The target is a winged helix-turn-helix transcriptional regulator from Aquimarina.

Target sequence: MKKIEENKNLIDELPCGVKTTMSVIGGKWKIRIIYALYLNINRFGVMHRHINNISKKMLTDSLRELEADGIIHRKVYAEVPPRVEYSLTELGKSLNKIINELNDWGLKNRHELIDQDNIKE

Starting minibinder sequence: PPLTIEQLIVPAVADAQAKDPDFDFDDQVQPSDKPLVLAWLRAFLDSPEGREKYGDSREEFEKYAAEQ

All structures and outcomes here were computed, with no affinity measurements behind them.

The first variant changed the binder from D to K at position 20, D to N at position 22 and D to E at position 33. The loop residues D20 and D22 and the helical D33 had formed salt bridges with the target's R43, R49 and R74, respectively. Predicted affinity fell sharply, and the complex could not be modelled reliably. Removing two negative charges and adding a positive one probably suited this arginine-rich surface poorly.

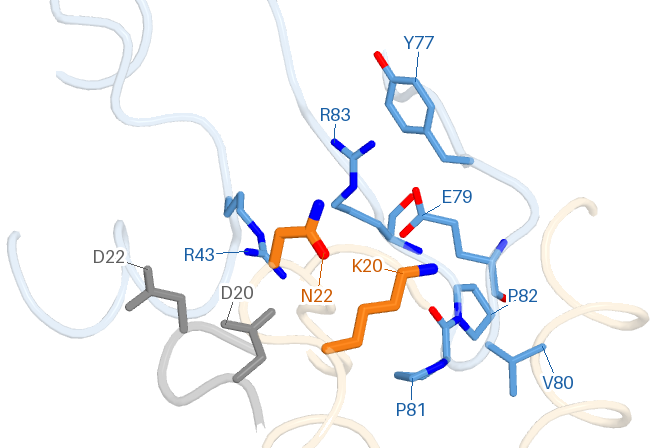
D to K at 20 and D to N at 22, overlaid on the parent's pose near target R43 and P81, with old side chains gray, new ones orange and target residues blue. Dashes in these pictures mark polar contacts in a single prediction; only those that persist from model to model count as bonds in the text.

The starting design, still the best so far and thus the parent, next received D to R at position 20 and D to Q at position 33, replacing the partners of target R43 and R74. The pair was expected to reduce affinity greatly. No dependable pose emerged, plausibly because neither new side chain could offset an arginine's charge.

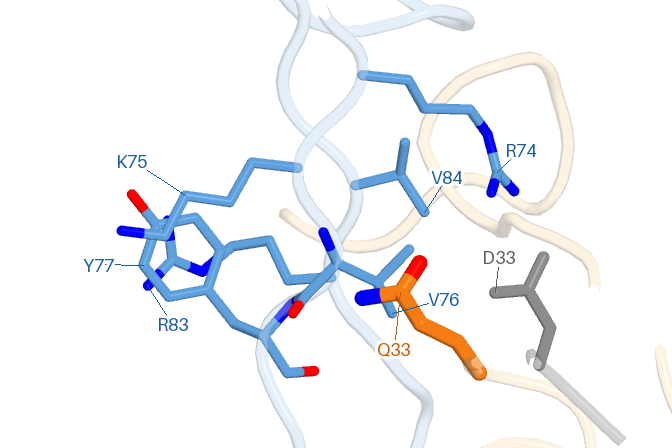
D to Q at 33, overlaid on the parent's pose near target R74 and V76.

Another variant combined D to N at position 22, D to L at position 24 and D to L at position 26. These loop aspartates had paired with target R49, K56 and R74, and the latter two also lay against target F44. Predicted affinity was far lower, with no settled binding mode. Giving up three salt bridges together may have outweighed any packing that leucine offered.

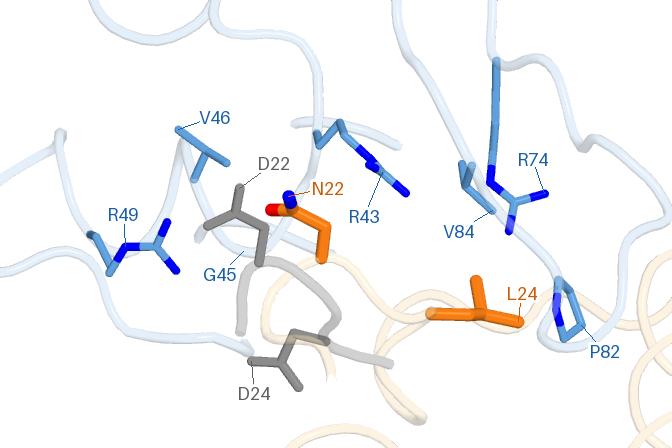
D to N at 22 and D to L at 24, near target R43, V46 and R49.

D to P at position 26 was then tested alone. Besides contacting target F44 and R74, the aspartate had hydrogen-bonded to target Y86. Predicted affinity increased, and this variant became the parent. The proline made no consistent target contact, while binder D27 gained a salt bridge with target K56 and binder Q28 left target T60. Since proline restricts the backbone, the benefit may have come from shaping the loop.

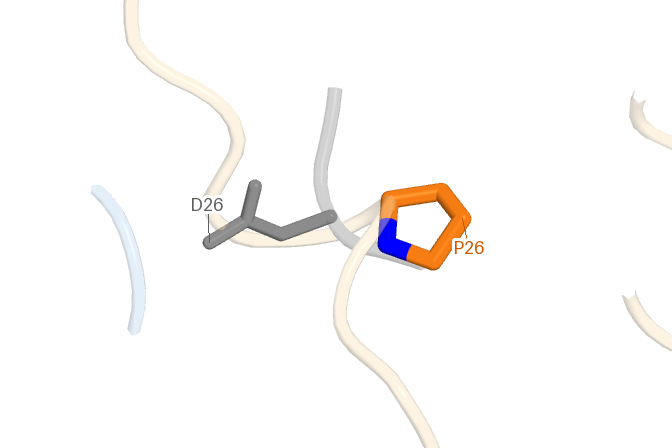
D to P at 26, with the old binder overlaid on the new pose and no target residue close enough to draw.

The new parent received D to P at position 20 and D to N at position 24. D20 had paired with target R43, and D24 now rested against target G45. The combination was predicted to be very harmful, and its placement was uncertain. Proline's stiffness may not suit position 20, or the loop may have missed its two negative charges.

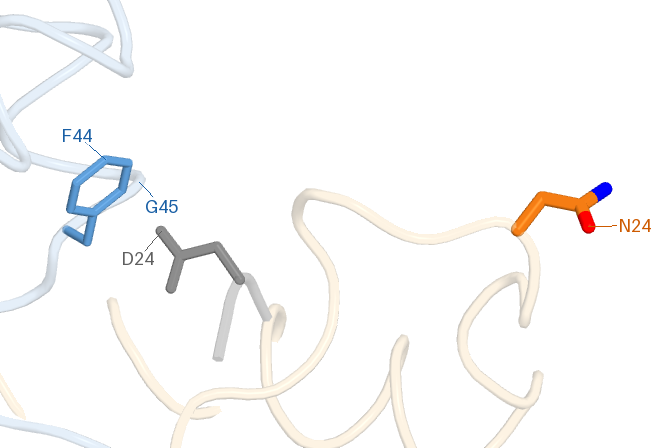
D to N at 24, overlaid on the parent's pose beside target F44 and G45.

F to Q at position 23 came with A to M at position 39. The loop phenylalanine had lain against target P81, while the alanine, in the second helix, only grazed target V80. Predicted affinity dropped steeply, leaving no trustworthy pose. Aromatic rings stack well on proline, so losing that contact was a possible cause, as was crowding by methionine.

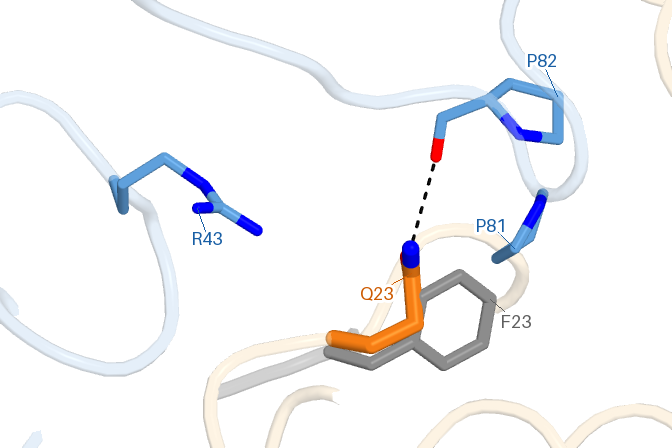
F to Q at 23, near target R43, P81 and P82.

D to E at position 33 lengthened the helical side chain that paired with target R74. This change was expected to reduce affinity. Glutamate kept the bridge and reached target V76, and binder D24 and Q28 gained contacts with target V84 and R64. However, binder F25 lost target P82 and binder D27 lost target K56, so the cost may have lain in the rearranged loop.

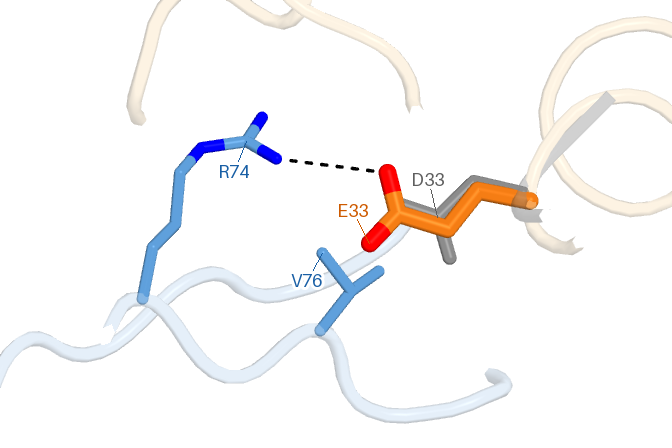
D to E at 33 beside target R74 and V76, with the old binder overlaid on the new pose.

The next variant carried F to Y at position 23, Q to R at position 30 and L to I at position 36. F23 had touched target P81, the loop residue Q30 had brushed target R74, and the helical L36 had covered target A78 and P82. Predicted affinity was much higher, and all three changes passed into the parent.

Y23 contacted both target prolines and hydrogen-bonded to the backbone of P82, while I36 added target V76 to its contacts. R30 formed a salt bridge with target E67 and lay against target R74, despite the nearby positive charges of that residue and target R64. Binder D27 lost its bridge to target K56. Broader nonpolar contact and the new polar bonds probably helped, but no single change could be credited.

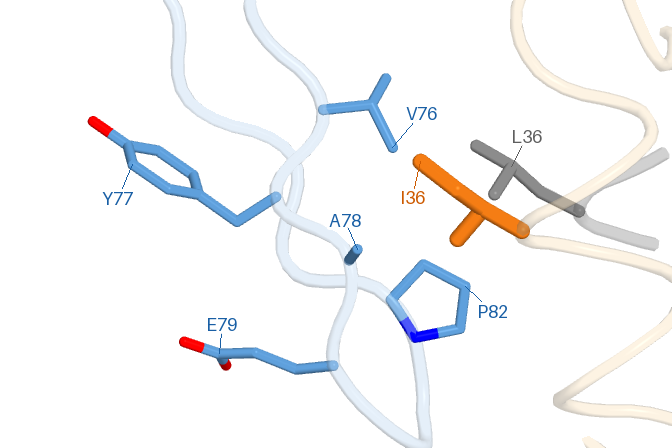
L to I at 36, near target V76, A78 and P82.

D to Q at position 20, D to L at position 22 and D to E at position 33 altered the partners of target R43, R49 and R74. A large decrease in predicted affinity followed, without a credible pose. As in the first variant, losing both loop charges was a likely contributor.

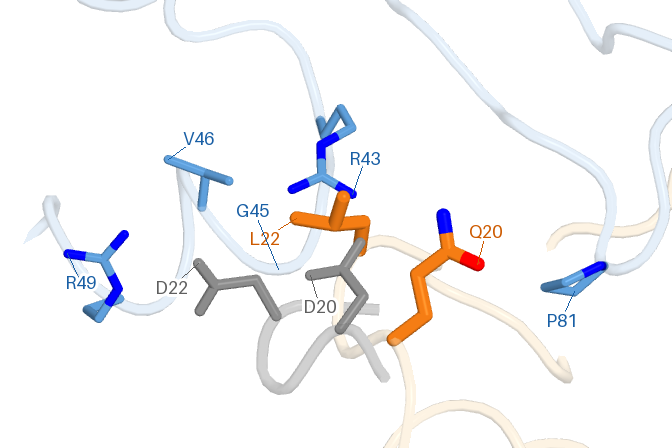
D to Q at 20 and D to L at 22, overlaid on the parent's pose near target R43, V46 and R49.

D to H at position 22 was joined by Y to I at position 23 and R to L at position 30. The old residues had engaged target R49, the P81 and P82 pair, and E67, respectively. Together the changes were predicted to be strongly harmful. The binder could not be placed reliably, perhaps because two salt bridges and the tyrosine's ring and hydroxyl were removed at once.

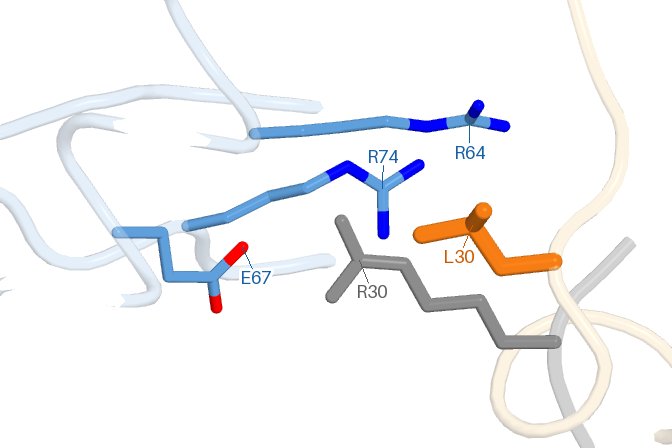
R to L at 30, near target R64, E67 and R74.

A further variant combined A to I at position 16, Y to F at position 23 and R to W at position 30. A16, in the first helix, had touched target P81, Y23 had bonded to the target's P82 backbone, and R30 had paired with target E67. Predicted affinity was far lower, and the pose was unresolved. The replacements could make neither polar bond, and isoleucine may have been too bulky beside the proline.

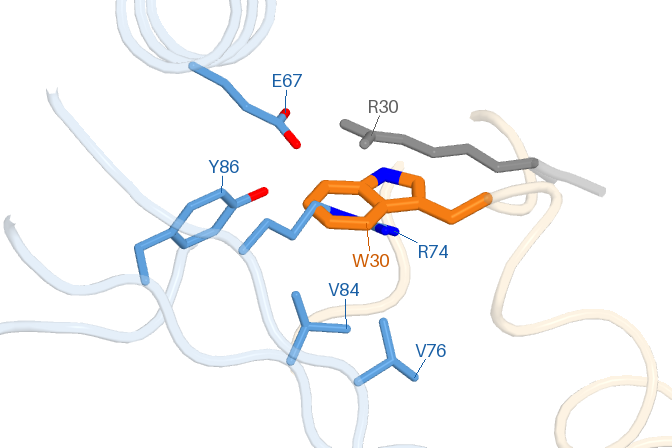
R to W at 30, overlaid on the parent's pose near target E67, R74 and Y86.

Q to S at position 28 shortened a loop residue that had only skimmed target R64. The change was predicted to be harmless but no improvement, and the parent was retained. Serine hydrogen-bonded to that arginine, though such a bond may gain little over bonding to water.

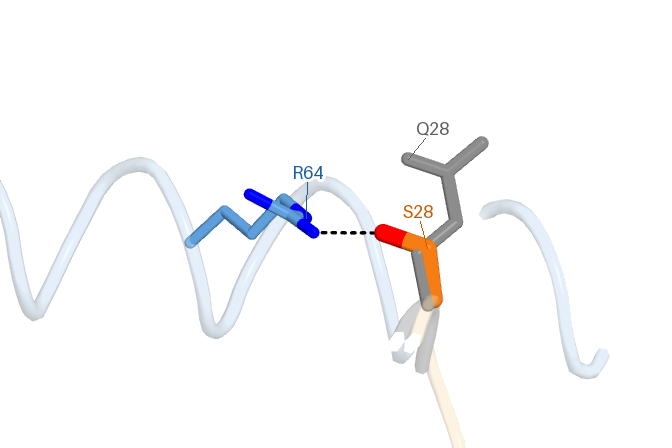
Q to S at 28, beside target R64.

D to P at position 24 was paired with R to D at position 30. In this parent, D24 contacted target F44 and K56, while R30 bridged to target E67. The variant was expected to reduce affinity severely and yielded no convincing pose. Both salt bridges were forfeited, and aspartate at 30 may have been repelled by the target's glutamate.

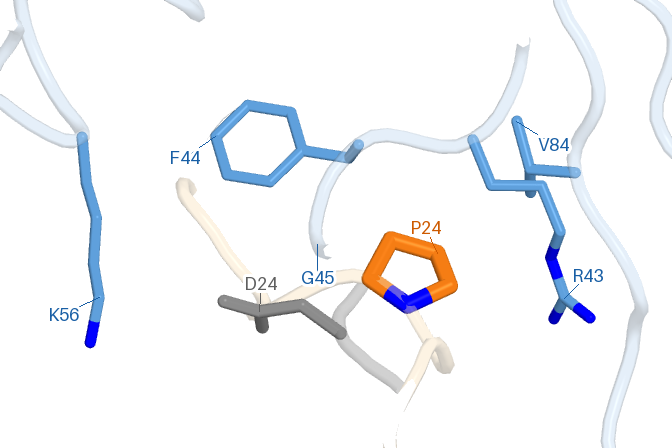
D to P at 24, near target F44, G45 and K56.

D to Q at position 22 and P to H at position 26 came next. D22 had contacted target V46 and R49, and P26 by now rested on target F44. Predicted affinity decreased. Q22 still touched target R49, but without a salt bridge or the V46 contact, while H26 touched target F44 and T60. The extra contact apparently did not make up for the lost charge, the lost rigidity, or both.

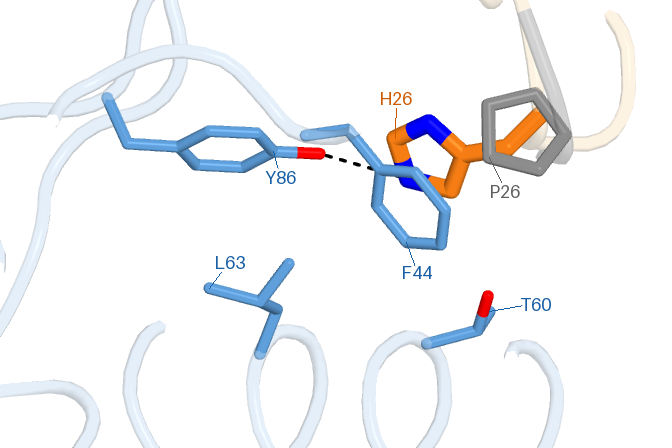
P to H at 26, near target F44, T60 and Y86.

A to I at position 16, P to L at position 26 and D to R at position 33 replaced residues contacting target P81, F44 and R74, respectively. Predicted affinity plunged, and no reliable complex was obtained. Setting arginine against arginine was one plausible cause, although the added bulk and looser loop could also have mattered.

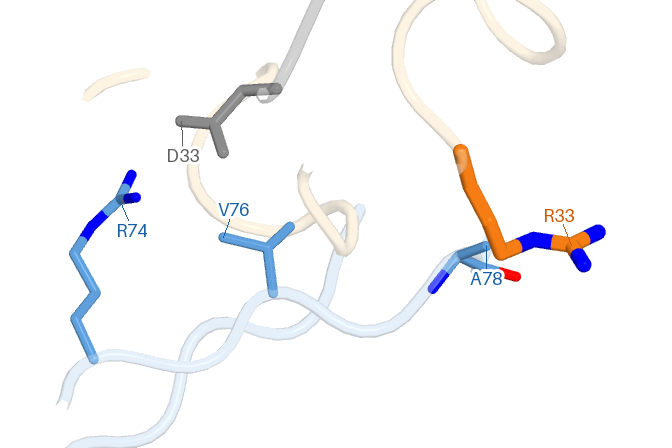
D to R at 33, overlaid on the parent's pose near target R74, V76 and A78.

I to Y at position 36 enlarged the side chain covering target V76, A78 and P82. Predicted affinity was essentially unchanged, and the parent kept isoleucine. Tyrosine touched the same three residues, and binder W40 gained contact with target V80. The patch seemed to have room for a ring without rewarding it.

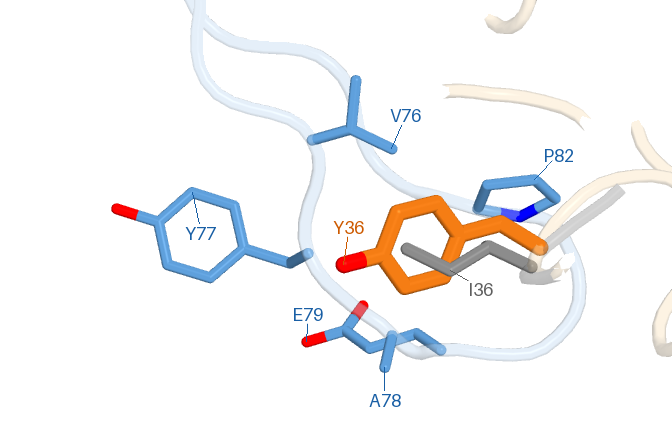
I to Y at 36, near target V76, A78 and P82.

Q to E at position 28 was combined with D to E at position 33. Q28 had been in marginal contact with target R64, and D33 had paired with target R74. The pair was expected to enhance affinity, and both changes were carried forward.

E28 only grazed target R74, while E33 kept its bridge and added target V76. Binder F25 also gained V76, and binder P26 now touched target Y86 and made a backbone hydrogen bond to target R74. Because E33 alone had lowered predicted affinity in an earlier parent, the benefit may have come from the added charge at 28 or from a loop that now seated differently.

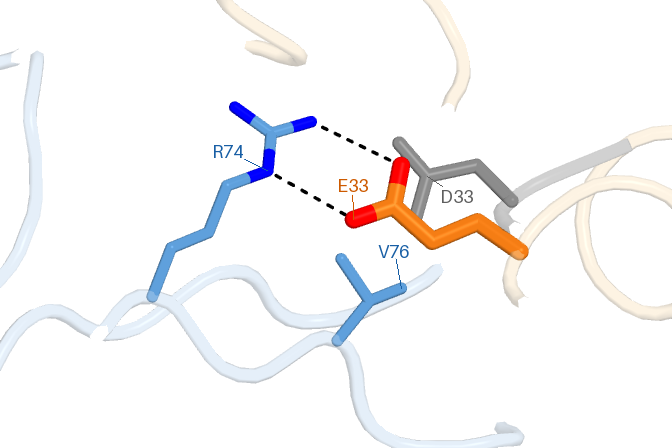
D to E at 33, beside target R74 and V76.

This parent received D to N at position 20, F to K at position 25 and D to A at position 27. D20 had paired with target R43, F25 had covered target V76, P82 and V84, and D27 had contacted target T60 and R64. Predicted affinity decreased greatly. N20 and K25 made no lasting contacts, and A27 touched target F44. Binder D22 lost its contacts, and binder D24 took over target R43 and R49. The loop appeared to have slipped after losing a nonpolar anchor and two charges.

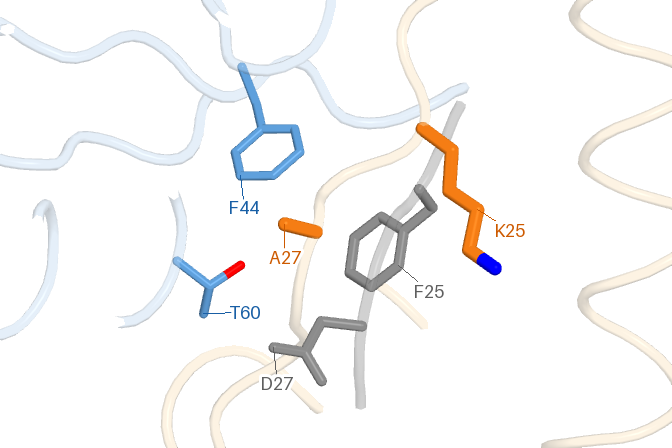
D to A at 27 and F to K at 25, with target F44 and T60 and the old binder overlaid on the new pose.

R to W at position 30 was tested alone, replacing the residue that bridged to target E67 and lay against target R74. It was predicted to be very harmful. Tryptophan found no stable contact, binder F25 lost target V76, and binder P26 lost its bond to target R74. Binder E28 gained a bridge to target R64, evidently too little to compensate. The arginine probably helped hold the whole loop in position.

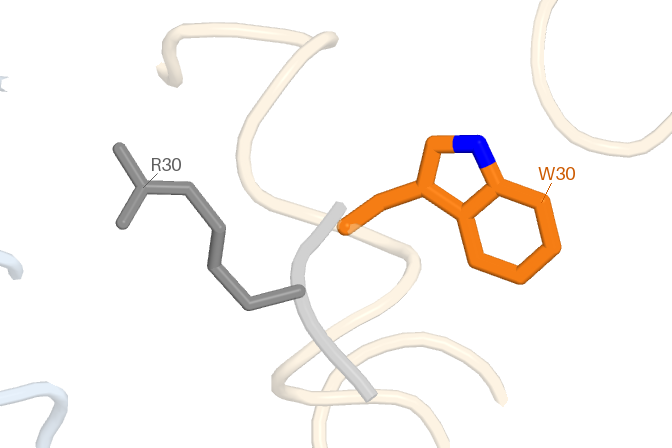
R to W at 30, with the old binder overlaid on the new pose and no target residue close enough to draw.

The best design overall carried Y23, P26, E28, R30, E33 and I36. Its interface was modelled with confidence, and its predicted affinity was far higher than that of the starting design.

Final sequence: PPLTIEQLIVPAVADAQAKDPDYDFPDEVRPSEKPIVLAWLRAFLDSPEGREKYGDSREEFEKYAAEQ

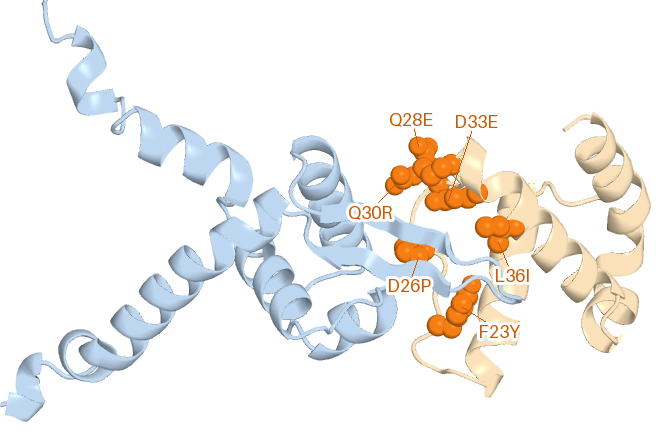
The final complex, with the target pale blue, the binder pale orange and side chains that differ from the start as orange spheres.

The predictions favored an acidic binder loop matched to a largely basic target surface. Binder D20, D22, D24 and D27 met target R43, R49, K56 and R64, and an acid at binder position 33 met target R74. Glutamate there was favored alongside E28 in the later parent, but not alone in the earlier one. The exception to the acidic pattern was binder R30, whose long, positive side chain reached target E67.

The favored design also covered the target's nonpolar patch around V76, A78, P81, P82 and V84, using aromatic rings at binder positions 23, 25 and 40, a small A16, and isoleucine or tyrosine at 36. The hydroxyl of binder Y23 could additionally bond to the target's backbone. Proline was preferred at binder position 26, where it ultimately lay against target F44, V84 and Y86, while position 28 tolerated glutamine, serine or glutamate.

The predictions argued against tryptophan at binder position 30 most directly. They also disfavored neutralizing or reversing the acids at 20, 22, 24, 27 and 33, and removing the rings at 23 and 25, although those changes were only tested in combinations.